# Reading a Nanobody Interface, One Change at a Time

The target is a cystatin domain-containing protein from Durocryptodira, a group of turtles; the chain shown may be only one domain of it. Cystatins are best known as inhibitors of cysteine proteases.

Target sequence: MSSMGGWSETLDATRKVQVIADEVKPQLEEKDKKPYPVFVAIKYRSQMVAGTNYLIKVSVSNSNDECVHLKVFQSLPHEKKGPSLTSYETGKTKNDPLEPF

The binder is a nanobody, a single antibody domain that makes contact mostly through three loops, CDR1, CDR2 and CDR3. Its residues are numbered sequentially along the chain, not by an antibody scheme.

Starting binder sequence: QVKLEESGGGLVQAGGSLRLSCAASGRTDSILHSGWFRQTPGKERELVAAINRSGSNTHYADSVKGRFTISRDNAKSTVYLQMNSLKPEDTAVYYCAAGGIDTLSKYWGPGTQVTVSS

In silico complex, binder last:
């Protein structure tokens, strides 16, 4: 049973969520060893920690429903650090629930 | 904007109980989740407990599990922290925090002191 502690409900991605996704895109491409020319955030959840964790559903294809799920950590603003890709799941679809991992 | 205001802190003997309240005002419909943090001098704030908007999803620090309960009353825009079986190690300033839906930002209360004497 996974912990869902402190996670918000699933919401539509905003422009700010897309910015976060774009900032970690190079980290995903390095870890997954492939480019992602289509990279559109569509859903997200956030978790209250010292800083913020995000789960972001990103659509990666214009032609099918393929998605990746990103887990991203954003430190508090005064630390002046960009977001960090903590983990990710590939092979997801638009209908797969955005569950904590 | 959202304004948060804590109450219920004070001095209590070890083994005792306190109930903290966090009243939210302003654009409270924009609050996505709320939580309690605590801080001792010279240390960073640590998350104690968190709760989502519906109250269906909660989280607790390991050090408080089984002793503290977070809850909410949406009609009053208020979040509570029931603290039972208090220990001297629970002594800290307790801060209410809320995360907004529109800005992904945190709002903080001014804090309330909890002091647990042995």
């Amino acid at each position: 049973m996974s912990s869902m502690g402190g996670w918000s409900e699933t919401l539509d991605a905003t422009r700010k969520v897309q910015v976060i996704a774009d900032e970690v895109k190079p980290q995903l491409e390095e870890k997954d060893k492939k480019p992602y020319p289509v990279f559109v955030a569509i859903k997200y959840r956030s978790q209250m920690v010292a800083g913020t964790n995000y789960l972001i559903k990103v659509s990666v294809s214009n032609s099918n429903d393929e998605c990746v799920h990103l887990k991203v950590f954003q430190s508090l603003p005064h630390e002046k650090k960009g977001p960090s890709l903590t983990s990710y799941e590939t092979g997801k679809t638009k209908n797969d629930p955005l569950e904590p991992f | 904007q959202v304004k948060l205001e804590e109450s219920g802190g004070g001095l209590v003997q070890a083994g005792g109980s306190l109930r903290l309240s966090c009243a939210a005002s302003g654009r409270t419909d924009s609050i996505l989740h709320s939580g309690w943090f605590r801080q001792t001098p010279g240390k960073e704030r640590e998350l104690v407990a968190a709760i989502n908007r519906s109250g269906s999803n909660t989280h607790y620090a390991d050090s408080v599990k089984g002793r503290f309960t977070i809850s909410r009353d949406n009609a009053k825009s208020t979040v509570y922290l029931q603290m039972n079986s208090l220990k001297p190690e629970d002594t800290a300033v307790y801060y209410c925090a809320a995360g907004g839906i529109d800005t992904l930002s945190k709002y903080w209360g001014p804090g309330t002191q909890v002091t647990v004497s042995s």

In the starting model, the target offers a mixed surface. Its Met48, on a strand, is a greasy centerpiece touched by the binder's CDRs and framework alike. Nearby lie the target's polar Ser46, its aromatic Tyr44 and Tyr54, and the loop around Gly51. On another side, the target's loop from Gly5 to Leu11 faces the binder's CDR1 and CDR2.

All structures and outcomes here are computed, not measured: no effect described below has been checked at the bench. Each design is compared with the current lead, the best binder so far, and replaces it only if it is predicted to be better.

## 1. Design 1: K106W

If the binder takes on K106W, its engagement with the target is predicted to be enhanced. This change becomes the current lead.

Position 106 is in CDR3. The binder's Lys106 lies against the target's Met48 and hydrogen-bonds to the backbone of Gly51. Trp106 gives up that bond but covers Met48, Gly51, Leu76 and Pro77 of the target. A likely reason is that a broad aromatic ring suits this largely nonpolar patch better than a charged chain. The backbone of the binder's Ile101 also gains a hydrogen bond to the target's Tyr44.

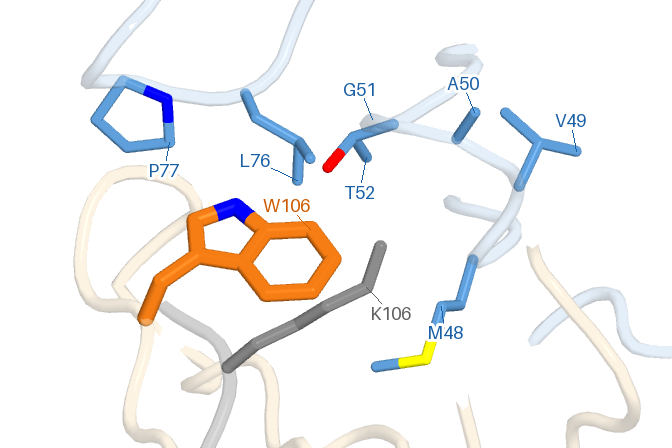
Close-up of K106W, with the old side chain in gray, the new one in orange and target residues including Met48, Gly51, Leu76 and Pro77 in blue. In every panel, a dashed line is a polar contact in that particular model; a bond that most other predictions lack is treated as absent in the text.

## 2. Design 2: H33L

The likely effect of H33L is that predicted binding gets much weaker. The current lead stays.

The binder's His33, in CDR1, touches the target's Ser8, Ser46 and Met48, and hydrogen-bonds to both the side chain and the backbone of Ser46. The model cannot place the Leu33 variant with confidence, so its contacts are unknown. Leucine is nonpolar and cannot replace histidine's hydrogen bonds, which probably matters beside a polar serine.

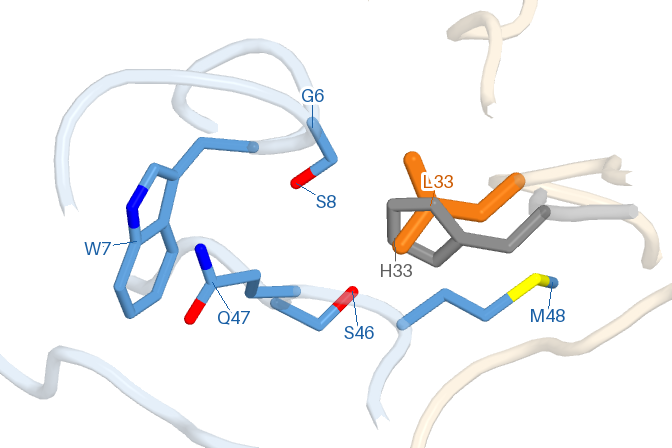
Close-up of H33L, with target residues including Ser8, Ser46 and Met48.

## 3. Design 3: G35L

The G35L substitution is predicted to reduce affinity for the target by a large margin. It is not carried forward.

Gly35, also in the binder's CDR1, makes only slight contact with the target's Met48. With Leu35, the model finds no reliable placement. Glycine has no side chain, so the added bulk may simply be hard to fit here, but without a trustworthy structure this remains a guess.

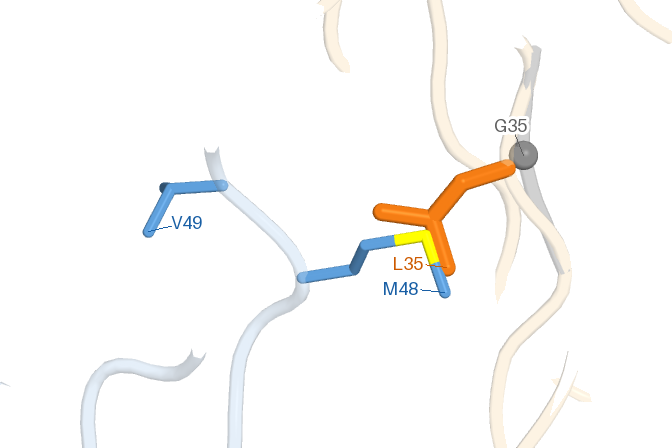
Close-up of G35L laid onto the earlier design's pose, with the target's Met48 and Val49.

## 4. Design 4: A97K

The A97K variant is predicted to bind the target worse, and the current lead is kept.

The binder's Ala97, in CDR3, grazes the target's Met48. Lys97 looks busier: it lies against Met48 and hydrogen-bonds to the backbone of Val49, Ala50 and Gly51. Elsewhere, the binder's Ser54 gains a hydrogen bond to the target's Glu9, but Arg53 loses its salt bridge with that same residue. Asn52 loses its bond to the backbone of the target's Trp7, and Leu47 its contact with Val49. The new bonds may not repay these losses.

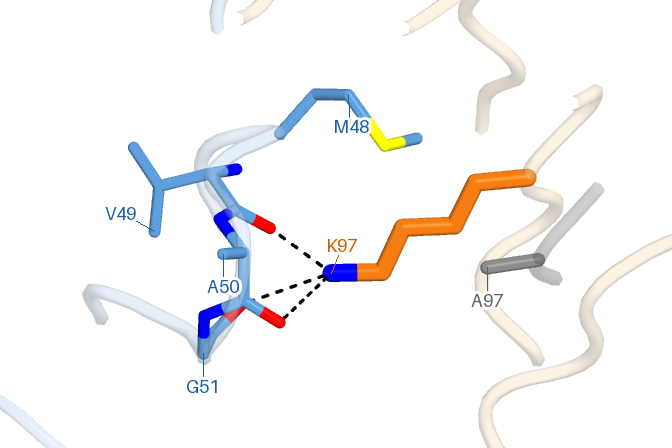
Close-up of A97K, with the target's Met48, Val49, Ala50 and Gly51.

## 5. Design 5: G99F

Put simply, G99F is predicted to make this binder stick to the target much more tightly. It becomes the current lead, joining K106W.

The binder's Gly99, in CDR3, has only a slight contact with the target's Met48. Phe99 rests against the target's Thr52 instead. The hydrogen bond from the backbone of the binder's Ile101 to the target's Tyr44 disappears, yet the prediction still improves strongly. The probable gain is nonpolar, aromatic surface where glycine offers no side chain at all.

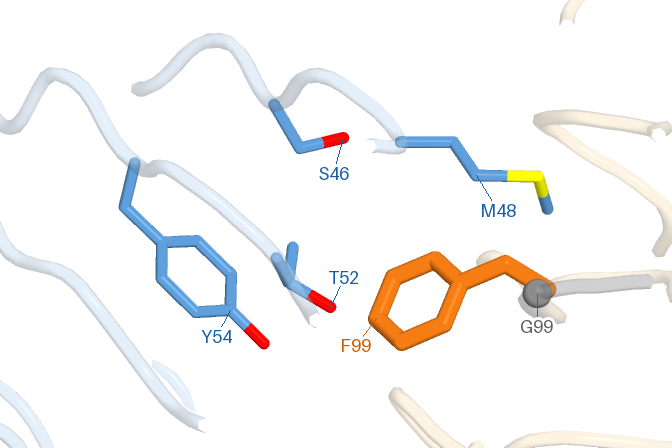
Close-up of G99F, with target residues including Met48, Thr52 and Tyr54.

## 6. Design 6: S34K

If the binder takes on S34K, its engagement with the target is predicted to be impaired. The current lead stays.

The binder's Ser34, in CDR1, is at the edge of contact with the target's Met48, and Lys34 is no closer. The binder's Asn57 even gains a hydrogen bond to the backbone of the target's Gly6. The contacts therefore do not explain the weaker prediction.

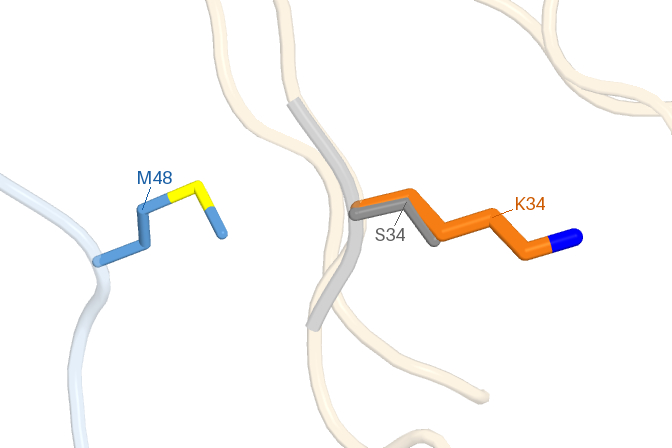
Close-up of S34K, with the target's Met48.

## 7. Design 7: T58S

The likely effect of T58S is that predicted binding gets neither stronger nor weaker. With no gain, it is not carried forward.

The binder's Thr58, in CDR2, pairs with the target's Gly6 through a hydrogen bond between the two backbones. In the Ser58 model that bond is no longer seen, and only light contact with Gly5 and Gly6 remains. Serine and threonine are both small and carry a hydroxyl, which fits the modest effect.

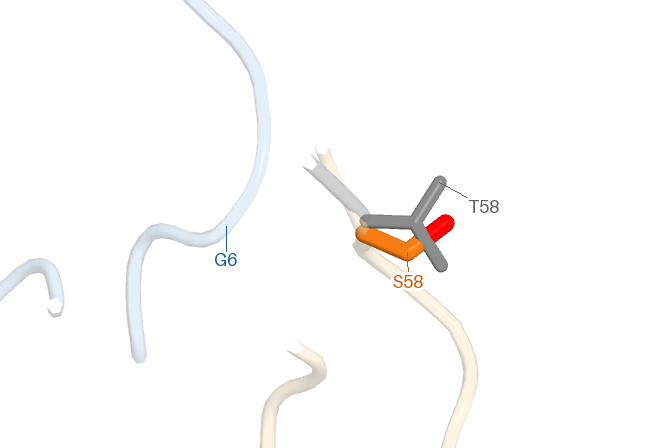
Close-up of T58S, with the target's Gly6.

## 8. Design 8: L104V and W106Y

Together, the L104V and W106Y substitutions are predicted to reduce affinity for the target by a large margin. Neither is kept.

Both positions are in the binder's CDR3. Leu104 lies against the target's Lys16; Val104 does too, and also reaches Tyr54. Tyr106 keeps contact with the target's Met48, Leu76 and Pro77, and hydrogen-bonds to Thr52 and to the backbone of Gly51. On contacts alone, this pair looks respectable, so they do not account for the drop. Both new side chains are smaller than the old ones, but the design cannot show which change does the harm.

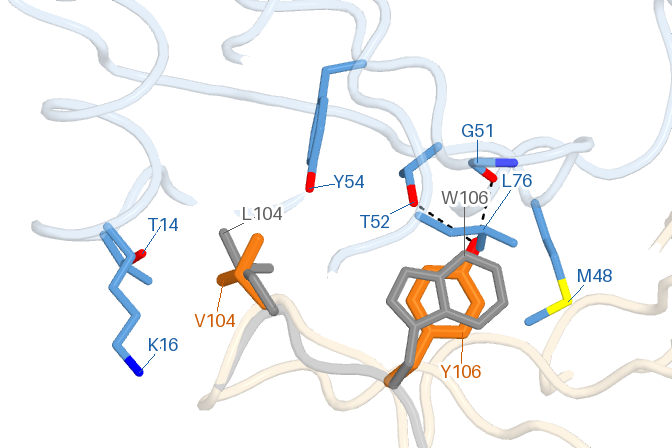
Close-up of W106Y and L104V, with target residues including Lys16, Met48, Gly51, Thr52, Tyr54 and Leu76.

## 9. Design 9: H33L, on the newer lead

The H33L variant, now built on the lead that carries Phe99, is predicted to bind the target far worse. The lead is unchanged.

This time the model does place Leu33. Like His33, it lies against the target's Ser8, Ser46, Gln47 and Met48. What vanishes is histidine's hydrogen bonding: to the side chain of Ser46 and to the backbones of Gly6 and Ser46. The binder's Arg53 also loses its salt bridge with the target's Glu9. The inference is that touching this polar spot is not enough; the side chain must bond with it.

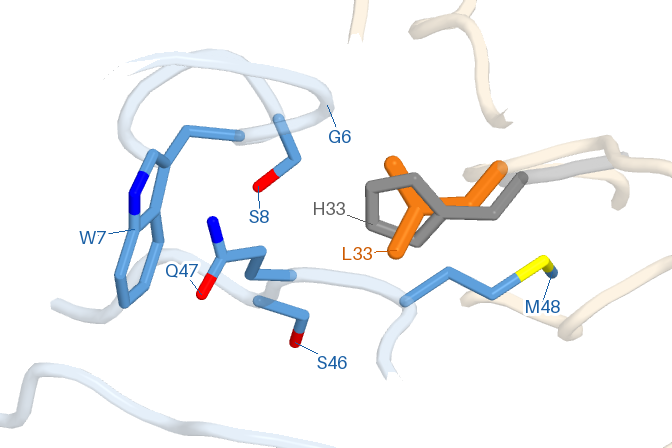
Close-up of H33L on the newer lead, with target residues including Gly6, Ser8, Ser46 and Met48.

## 10. Design 10: N52K and N57S

Put simply, N52K and N57S together are predicted to make this binder stick to the target less tightly. The current lead remains.

Both positions are in the binder's CDR2. Asn52 hydrogen-bonds to the backbone of the target's Trp7, while Lys52 makes only slight contact there. Asn57 touches the target's Gly6 and bonds to the backbone of Trp7; Ser57 bonds to the backbone of Gly6 instead. The lost bond at 52 may contribute, but the pair alone cannot assign blame.

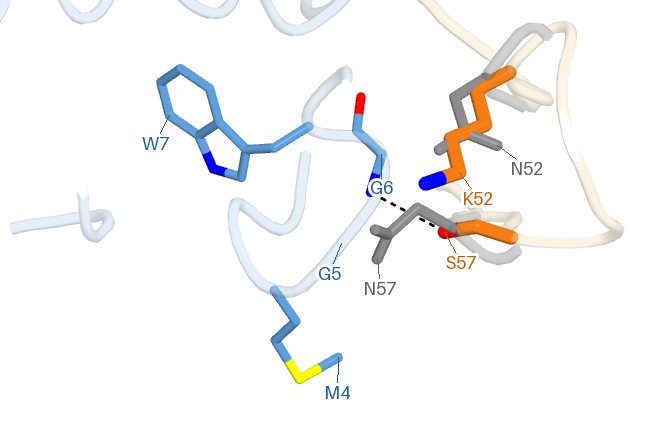
Close-up of N57S and N52K, with the target's Met4, Gly5, Gly6 and Trp7.

## 11. Design 11: H33Y

If the binder takes on H33Y, its engagement with the target is predicted to be severely impaired. The change is not carried forward.

Tyrosine is aromatic and can hydrogen-bond, so it might seem a fair stand-in for the binder's His33. The model, however, gives no dependable placement for Tyr33, leaving its contacts unknown. Its larger size is one possible reason.

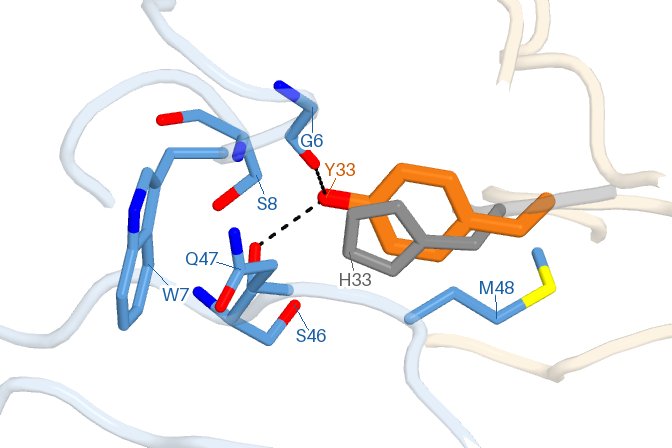
Close-up of H33Y, with target residues including Gly6, Ser8, Ser46 and Met48.

## 12. Design 12: N57S and T103E

The likely effect of N57S with T103E is that predicted binding gets stronger. Both changes enter the current lead.

In CDR2, the binder's Ser57 again swaps Asn57's bond to the backbone of Trp7 for one to the backbone of the target's Gly6. In CDR3, Thr103 makes only slight contact with the target's Lys16, whereas Glu103 forms a salt bridge with it. Opposite charges make that pairing sensible, but the two changes arrive together, so neither can claim the gain.

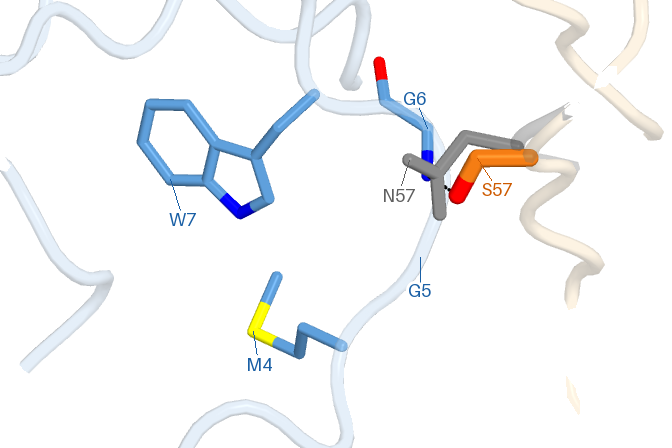
Close-up of N57S, with the target's Met4, Gly5, Gly6 and Trp7.

## 13. Design 13: H33F

The H33F substitution is predicted to reduce affinity for the target by a large margin. The current lead stays.

The binder's Phe33 touches plenty: Gly6, Trp7, Ser8, Ser46, Gln47 and Met48 of the target. Yet all of His33's hydrogen bonds are gone, since phenylalanine's side chain is nonpolar. As with Leu33, contact without bonding appears insufficient.

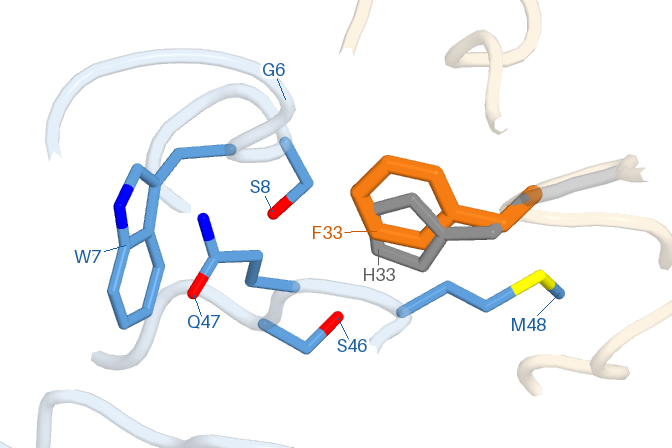
Close-up of H33F, with target residues including Gly6, Trp7, Ser8, Ser46 and Met48.

## 14. Design 14: G35F and L104W

The variant with G35F and L104W is predicted to bind the target far worse. Neither change is kept.

The binder's Gly35 has slight contact with the target's Met48, and Leu104 lies against Lys16 and Tyr54. The model cannot settle on a pose for the variant. Both changes add considerable bulk, which may be the trouble, but their effects cannot be separated.

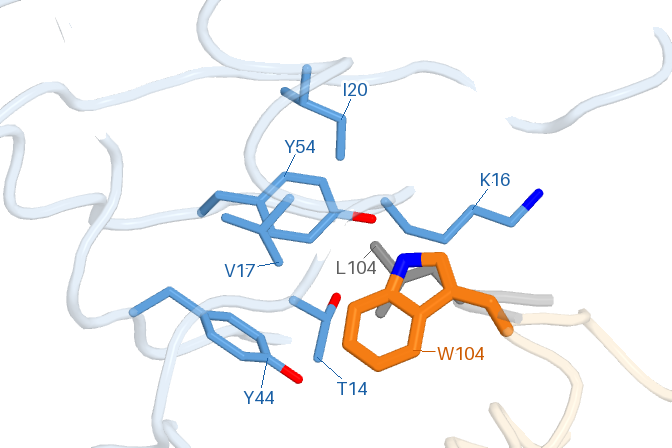
Close-up of L104W laid onto the earlier design's pose, with target residues including Lys16, Tyr44 and Tyr54.

## 15. Design 15: E103L

Put simply, E103L is predicted to leave this binder sticking to the target just as before. The current lead keeps Glu103.

The binder's Glu103 has a salt bridge with the target's Lys16. Leu103 loses it but lies against the same residue. Lysine has a long nonpolar stretch below its charge, so a greasy partner can plausibly substitute for an acidic one.

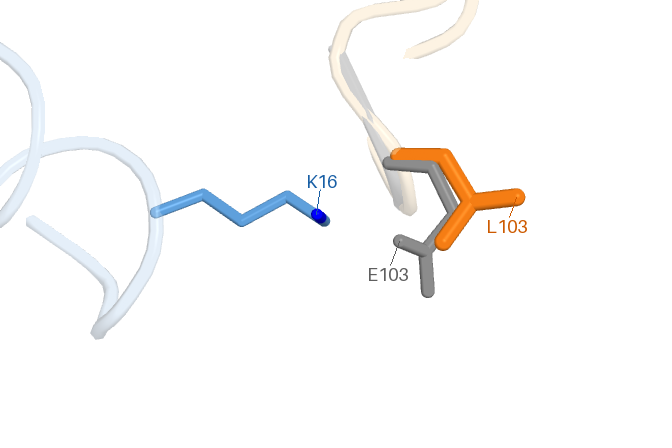
Close-up of E103L, with the target's Lys16.

## 16. Design 16: S57Y

If the binder takes on S57Y, its engagement with the target is predicted to be severely impaired. The current lead stands.

The binder's Ser57 hydrogen-bonds to the backbone of the target's Gly6. Tyr57 instead lies against Gly5 and Gly6, without that bond. Losses spread further: the binder's Phe37 leaves the target's Met48 and Ala50, and Asn52 loses its bond to the backbone of Trp7. The large side chain seems to disturb its surroundings.

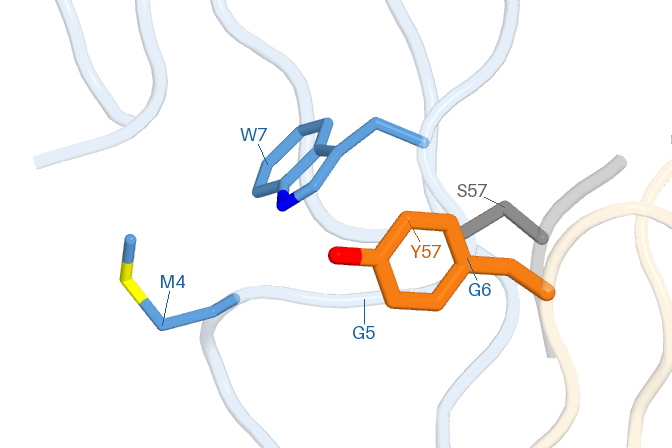
Close-up of S57Y, with the target's Met4, Gly5, Gly6 and Trp7.

## The best binder

The best binder is the lead set by design 12. It carries K106W, G99F, N57S and T103E, and is predicted to bind far better than the starting one.

Final binder sequence: QVKLEESGGGLVQAGGSLRLSCAASGRTDSILHSGWFRQTPGKERELVAAINRSGSSTHYADSVKGRFTISRDNAKSTVYLQMNSLKPEDTAVYYCAAFGIDELSWYWGPGTQVTVSS

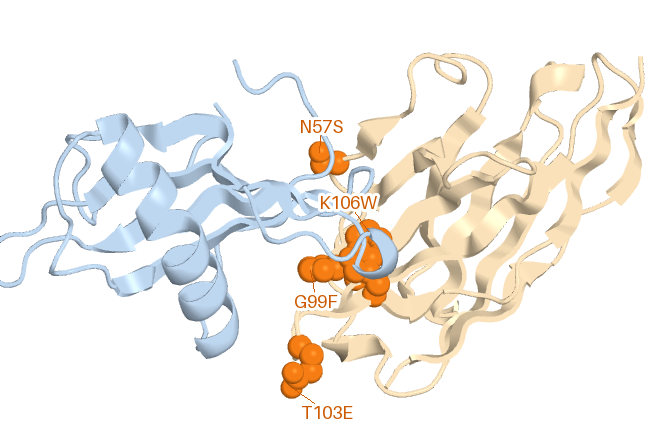
The whole final complex, with the target in pale blue, the binder in pale orange and the side chains that differ from the start as orange spheres.

## What this target wants from a binder

The predictions favor aromatic surface in CDR3. Trp106 covers the target's Met48, Gly51, Leu76 and Pro77, and Phe99 rests against Thr52 and Tyr54 in the final model. Each improved the prediction when introduced alone.

They favor histidine at position 33 just as clearly. Leucine, tyrosine and phenylalanine all fare far worse, and the variants that can be modelled keep contact but lose the hydrogen bonds to the target's Ser46 and Gly6.

Beside the target's glycine loop, position 57 favors a small polar residue: tyrosine is strongly disfavored, though serine's own benefit over asparagine is unproven. Position 58 accepts threonine or serine. Position 103, facing the target's Lys16, accepts glutamate or leucine.

Avoid bulk at Gly35, where leucine alone is enough to spoil the prediction, and avoid lysine at 34 and 97. Keeping Leu104 and Asn52 looks prudent, but their replacements were only tried alongside other changes. Above all, more contacts do not guarantee a better prediction: what counts is whether the side chain's chemistry matches the spot it touches.